# A helical minibinder against an SprT-like domain-containing protein

The starting design is a 69-residue minibinder that lays two helices against its target, an SprT-like domain-containing protein.

Target sequence: MPTTHMTPAQARRETQALLDAHGLTGWKITFGTARTRNGSCCYRTRTINLSRTLMAFRSYDETMDTIRHEVAHALTPGHKHDRVWAAKCRELGGNGQRCNGIADEAKREQLTQLALWVGTCEHGKNFPRHRQPKRLQGWRCRCSEGSSPVTWRKTR

Starting binder: NEELQKAFQELQDGILDIMMPIIRAEIAKMSSLEEKFAYIDKMNARKDRYERRLAKALGVKSSVSSSSQ

Computed backbone of the complex, before any changes:
Amino acid sequence: MPTTHMTPAQARRETQALLDAHGLTGWKITFGTARTRNGSCCYRTRTINLSRTLMAFRSYDETMDTIRHEVAHALTPGHKHDRVWAAKCRELGGNGQRCNGIADEAKREQLTQLALWVGTCEHGKNFPRHRQPKRLQGWRCRCSEGSSPVTWRKTR
Amino acid sequence: NEELQKAFQELQDGILDIMMPIIRAEIAKMSSLEEKFAYIDKMNARKDRYERRLAKALGVKSSVSSSSQ
């Protein structure tokens, strides 16, 4: 049976495999306790950190997507979530999107309670953010039902 | 000693792998997200404290990530 969650040992193996496959030598993999950031990449220290705290809430595929996101950052130093990063992320098998990183609806509901800002589309889908969006108007969802406006609220 | 350091890392990972399903089962009984995070933090801190003691006894570096939150 396929596992429903990635273990930390599996996460280390998957991350190391991507690092090796792309010639990223000397990189460290660490597990932290962040409650809001699933992972981080520091090119200067050659370190990928994954939140073992948030890993307890996420599916195998969601954790794998985080790993791809961070390795894509390691392969594209100097780029944020721009076109260059997104292309590399898709090459690694990821979705190339920052705003739609959460796929597990059960985990999405749990993480919405942490978010300072929540966007909601007309289909009822929530888009949690830990910071205020750069603009509060003009956002649209990409639901299979169609594109609809996203309305933002501050949760506290 | 590099071999001993790697063996210690494998031990740390193995303990986390055992703990994760237990943690998931316990937090599933809770309704508050803050309660869930508090439980996870307590379990991680206990593991990290014990492993730092073991690392000192073995003469290896504790590679516990510092919390930046």

On helix 1, binder L16 and M20 cover target P8 and its surroundings, with Q9 and D13 meeting target R12 at one end and R24 reaching target H5 at the other. On helix 2, binder F37 and I40 rest against target T53 and F57, flanked by acidic side chains that pair with target R35 and R52. All structures here are computed, and each effect is judged from the predicted interface, not measured.

Mutations always refer to the binder, and each mutant is compared with the reference, the best design so far.

## Helix 1 and the surface around target P8

L16V/M20D has a strongly negative predicted effect. In the reference, both residues touch target P8, with L16 also reaching target R52 and M20 reaching target M55 and A56. The mutant cannot be placed reliably. Shortening one side chain and charging the other plausibly spoils a largely nonpolar patch.

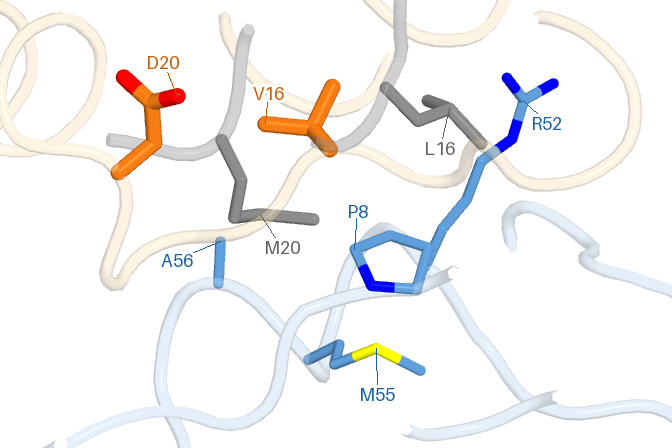
L16V/M20D laid onto the reference pose near target P8, R52, M55 and A56, with old side chains gray, new ones orange and target residues blue. Each close-up shows one of several predicted models, with close polar atoms joined by dashes; the text counts only contacts that most of the models share.

P21N/A57K is more likely to bind, by the model, and becomes the reference. Neither position holds a steady target contact before or after. Elsewhere, binder L16 gains target F31 and M20 gains target R52, while Q9 loses its hydrogen bond to target R12. Removing a proline may let helix 1 settle better, though the two mutations are not separated.

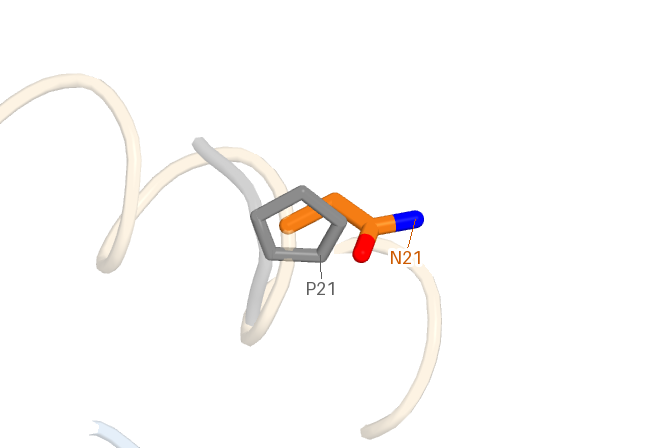
P21N, with no target residue near enough to draw.

For L11F/M20I/K47H the predicted effect is positive, and all three carry forward. Binder I20 keeps target P8 and A56 and trades target R52 for H5 and M55. The pose shifts, and binder D17 gains a hydrogen bond to target T7. Neither F11 nor H47 steadily touches the target, but K47H removes a positive charge beside target R52, so reduced repulsion may contribute.

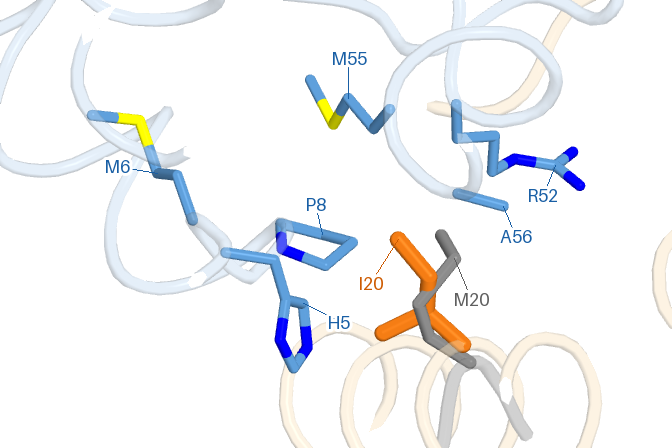
M20I among target H5, P8, R52, M55 and A56.

I20M/Y50H is about neutral in the prediction, so the reference stays. Methionine keeps target H5, P8 and M55 but misses A56, and binder position 50 remains off the interface. Either hydrophobic residue seems acceptable at position 20, which cautions against crediting isoleucine for the previous gain.

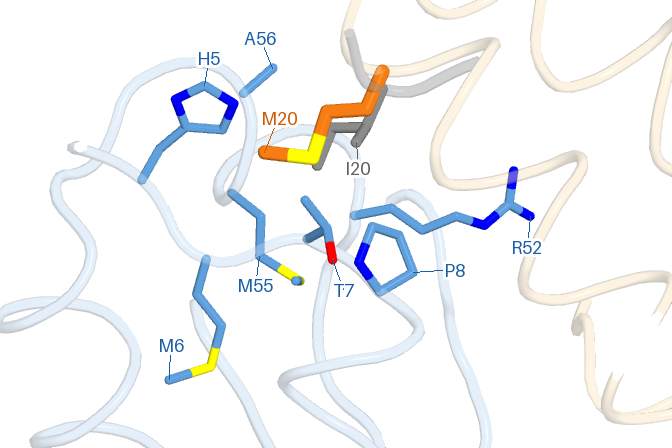
I20M beside target H5, P8, M55 and A56.

The model makes D17I/I20W less likely to bind. Isoleucine still touches target T7 but cannot make the aspartate's hydrogen bonds to T7 and the target A9 backbone. Tryptophan keeps the partners of I20 and adds target T7, while the pose shifts. Lost hydrogen bonds, excess bulk or both could be responsible.

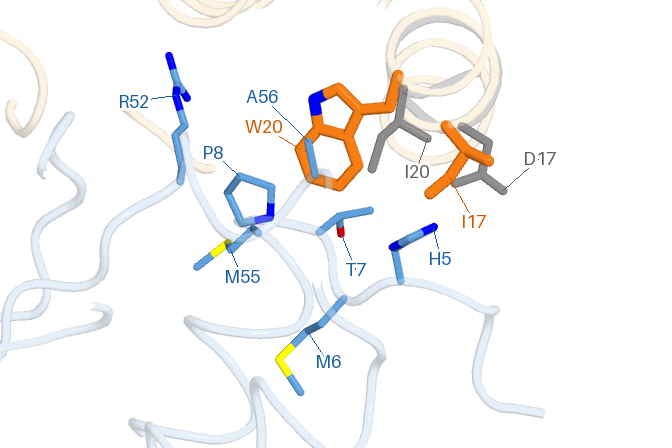
D17I/I20W near target H5, T7, P8 and M55, with the old binder laid onto the new pose.

## Helix 2 at target R35 and F57

With F37Q/I40L/D41E, the predicted effect is strongly negative. Binder F37 lies against target R35, T53, L54 and F57, whereas glutamine holds none of them. L40 keeps only target F57, and target R35 loses its salt bridges to binder positions 34 and 41. Losing the ring is a plausible cause, but its share cannot be isolated.

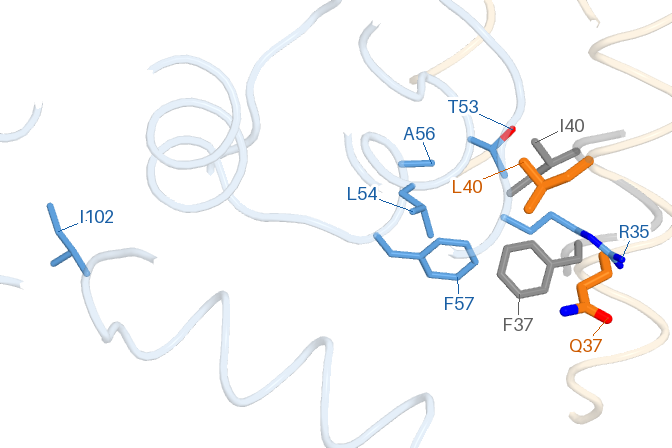
F37Q/I40L facing target R35, T53, L54 and F57.

## Polar contacts on helix 1 and the tail

D17S/N21A/Y50N leaves predicted binding essentially unchanged and is not kept. Serine retains the hydrogen bond to the target A9 backbone but drops the one to T7. Alanine gives up the bond that N21 makes to target H5 in this reference, and position 50 still has no partner. Binder S63 and S65 also lose their backbone bonds to target F31, so these peripheral bonds look dispensable.

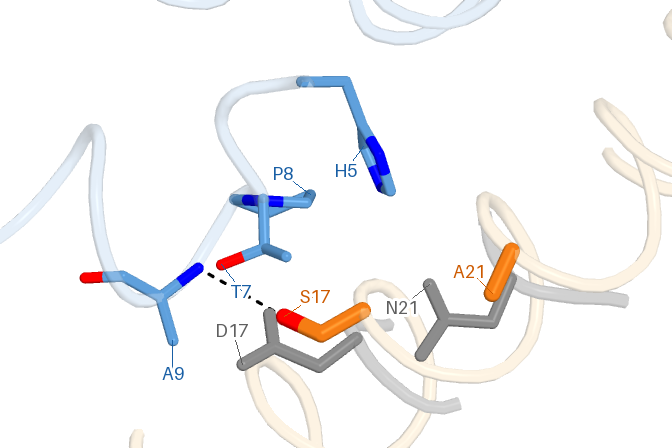
D17S/N21A beside target H5, T7, P8 and A9.

A38P/S63A is less likely to bind, by the model. A63 loses the serine's hydrogen bond to target R12 and its backbone pairing with target F31. Position 38 only grazes target R35 either way, but the salt bridge from binder E34 to that arginine disappears. Proline may distort helix 2 right beside F37.

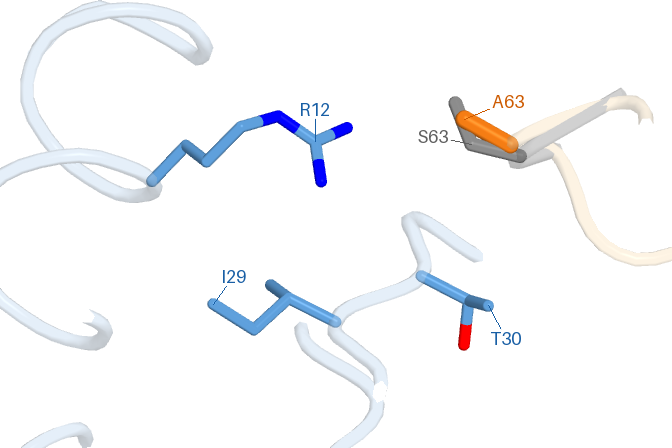
S63A near target R12, I29 and T30.

## The hydrophobic center and its edges

The prediction for L16S/F37Y/I40L is sharply negative. S16 keeps target P8 but loses F31 and R52. Tyrosine holds the phenylalanine's partners except target L54, and L40 retains target T53 and F57. Hydrogen bonds to target H5 and the binder E34 salt bridge also go. Reduced nonpolar cover at position 16 or a poorly accommodated hydroxyl at 37 could explain the drop.

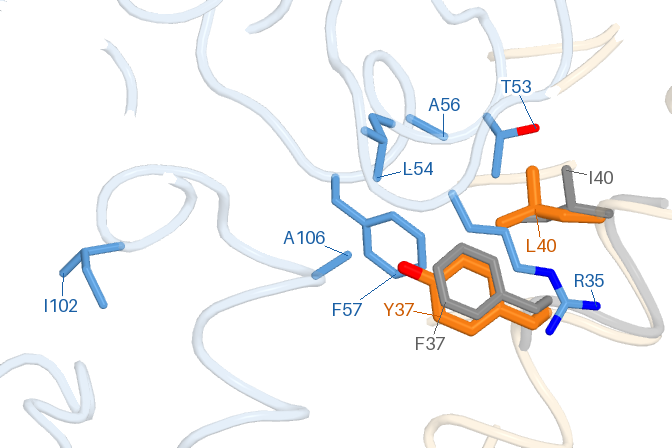
F37Y/I40L against target R35, T53, L54 and F57.

D13V/S65L is about as likely to bind as the reference, by the model, and is set aside. Valine exchanges the salt bridge with target R12 for contact with target P8, keeping A9. Leucine loses the serine's hydrogen bonds to target F31 and N49 and merely brushes the surface. Either these polar contacts add little or the new nonpolar contact compensates.

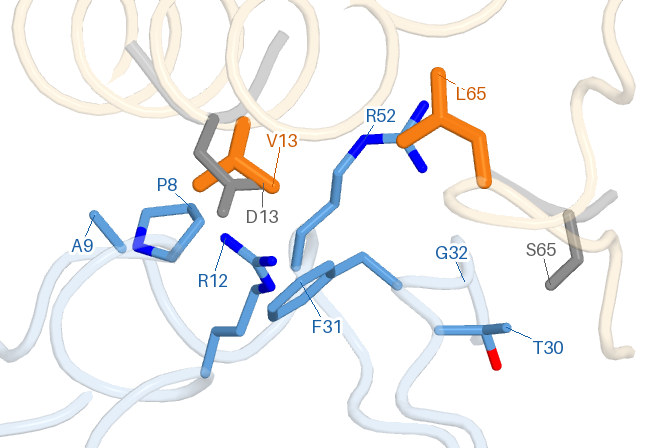
D13V/S65L with target P8, A9, R12, F31 and R52.

F37E/S65H comes out far less likely to bind in the model. Glutamate forms a salt bridge with target R35 but abandons T53, L54 and F57, and binder E34 loses its own bridge to that arginine. H65 drops the bonds to target F31 and N49, a loss tolerated in the previous mutant. That points toward position 37, where a charge pair seems a poor substitute for a buried ring.

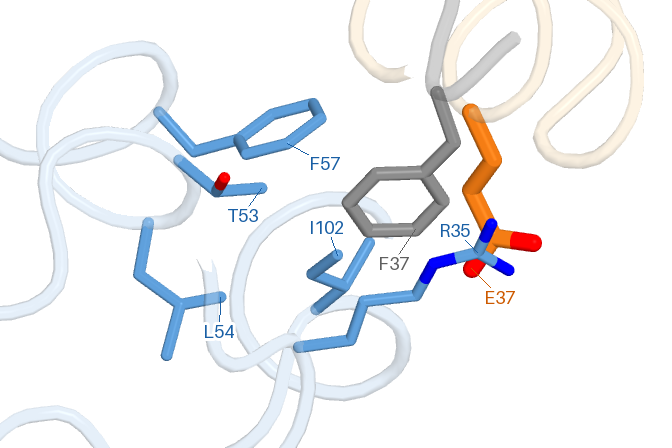
F37E among target R35, T53, L54 and F57.

## Polar contacts at target R52 and H5

Q9Y/N44K/D48E has a large negative predicted effect. In the reference, binder Q9 hydrogen-bonds to target R12, N44 bonds to target R52 and T53, and D48 pairs with target R52. The mutant has no trustworthy placement, so its contacts are unknown. A lysine facing target R52 would plausibly replace hydrogen bonding with repulsion.

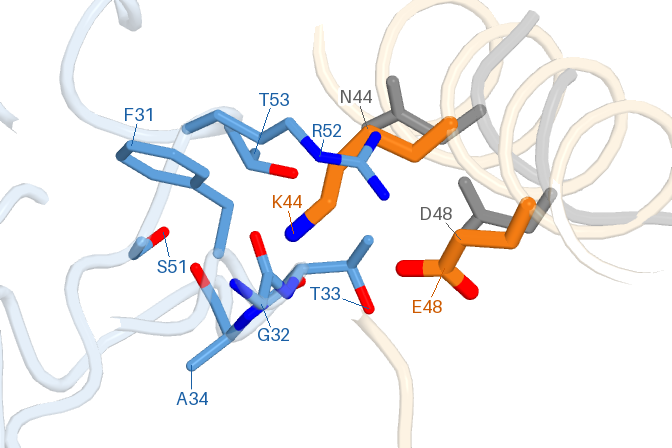
N44K/D48E laid onto the reference pose near target T33, R52 and T53.

By the model, D13A/R24L is much less likely to bind. Alanine loses the salt bridge to target R12. Leucine touches target A56 and F57 but cannot reproduce the arginine's hydrogen bonds to target H5 and the A56 backbone, and binder I20 slips off target M55 and A56. Since D13V/S65L tolerates losing the same bridge, R24L is the likelier cause.

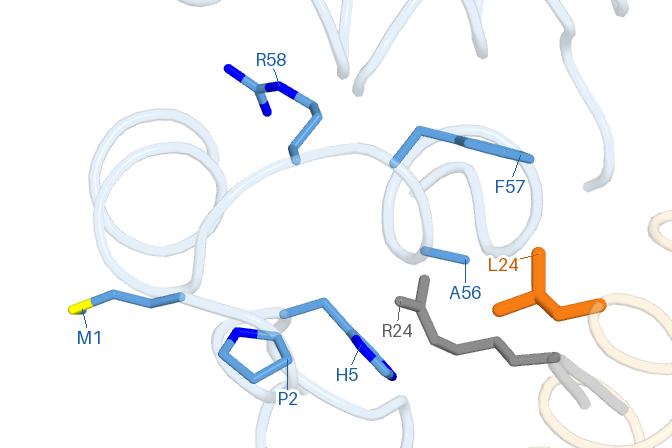
R24L near target H5, A56 and F57.

## Around target F57

For N21E/I27K/F37I, the predicted effect is strongly negative. E21 preserves the hydrogen bond to target H5, while K27 keeps target F57 and adds a bond to the target A56 backbone. I37 reaches target R35 and F57 but misses T53 and L54, and the binder E34 salt bridge breaks. Hydrophobicity alone may not suffice at position 37, although the new charges could also cost something.

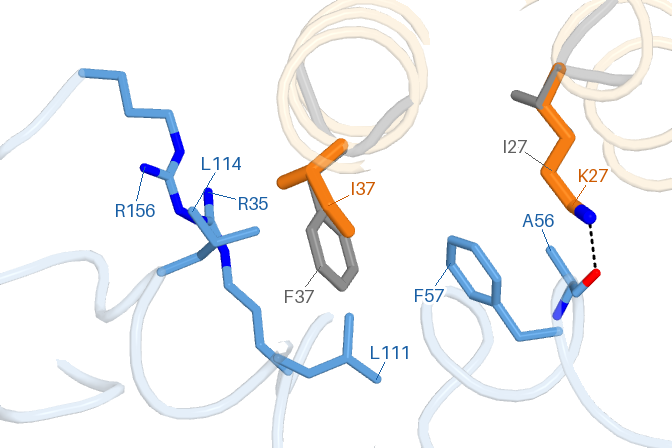
I27K/F37I near target R35, A56 and F57, with the old binder laid onto the new pose.

R24Y/F37N/S67K makes binding far less likely, by the model. Tyrosine leans on target F57 in place of the arginine's bonds to target H5 and A56. Asparagine hydrogen-bonds to target R35 and T155 but gives up the ring's nonpolar contacts. Position 67 goes from marginal contact to no steady one, and binder D17 loses its hydrogen bonds. Both helices appear to lose an anchor.

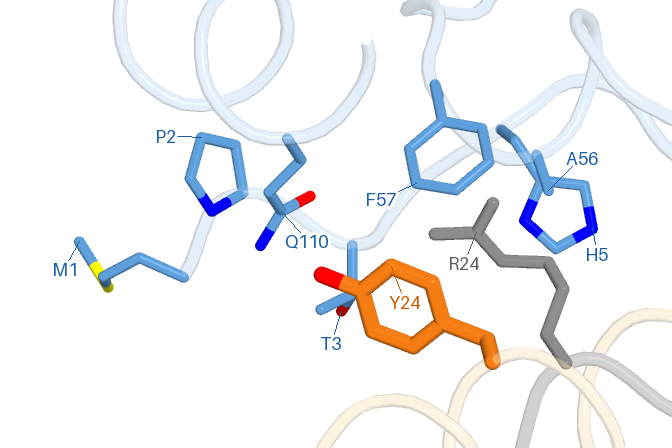
R24Y beside target H5, A56 and F57.

## The tail beside target F31

The predicted effect of Y39F/S65P is neutral, and the reference stands. Position 39 has no steady partner in either form. Proline rests against target F31 without the serine's hydrogen bonds to target F31 and N49, and binder S63 loses its backbone pairing too. The tail's exact bonding again seems to matter little.

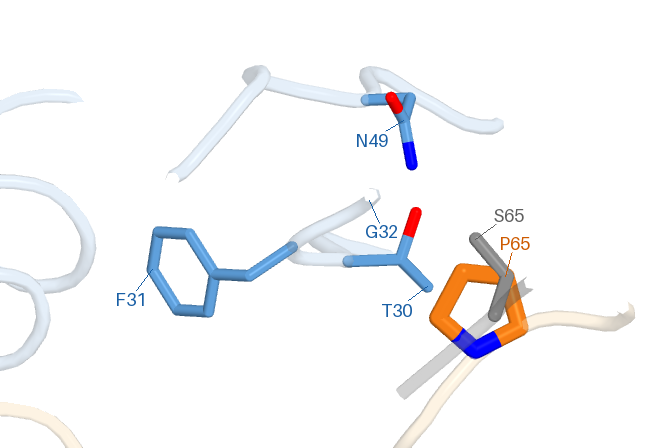
S65P next to target T30, F31, G32 and N49.

## The whole interface

The best design is the L11F/M20I/K47H mutant, which also carries P21N/A57K. Its interface is confidently predicted, and by the model it is far more likely to bind than the start.

Final binder: NEELQKAFQEFQDGILDIMINIIRAEIAKMSSLEEKFAYIDKMNARHDRYERRLAKKLGVKSSVSSSSQ

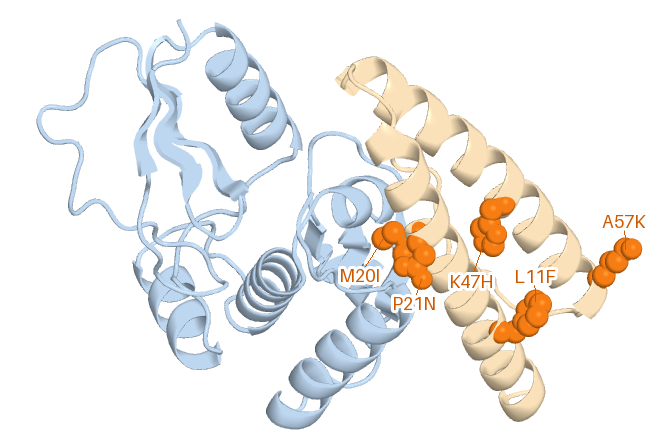
The final complex, with the target pale blue, the binder pale orange and side chains that differ from the start as orange spheres.

The predictions favor a hydrophobic center with polar anchors, though each position's role is inferred from combined mutations. On helix 2, they favor phenylalanine at 37, spanning target R35, T53, L54 and F57; every mutant replacing it fares far worse. Binder I27 and I40 add nonpolar cover over target F57. Around target P8, they favor leucine at 16 and isoleucine or methionine at 20.

At the rim, they favor arginine at 24 for target H5 and A56, and a small hydrogen-bond acceptor at 17 for the target A9 backbone. The best design also keeps E34 and D41 facing target R35, and N44 and D48 facing target R52. Binder positions 13, 39, 50 and 65 look more forgiving. The predictions argue against positive charge near target R52, proline within the helices, charged or very bulky residues at 20, and smaller or polar replacements in the hydrophobic center.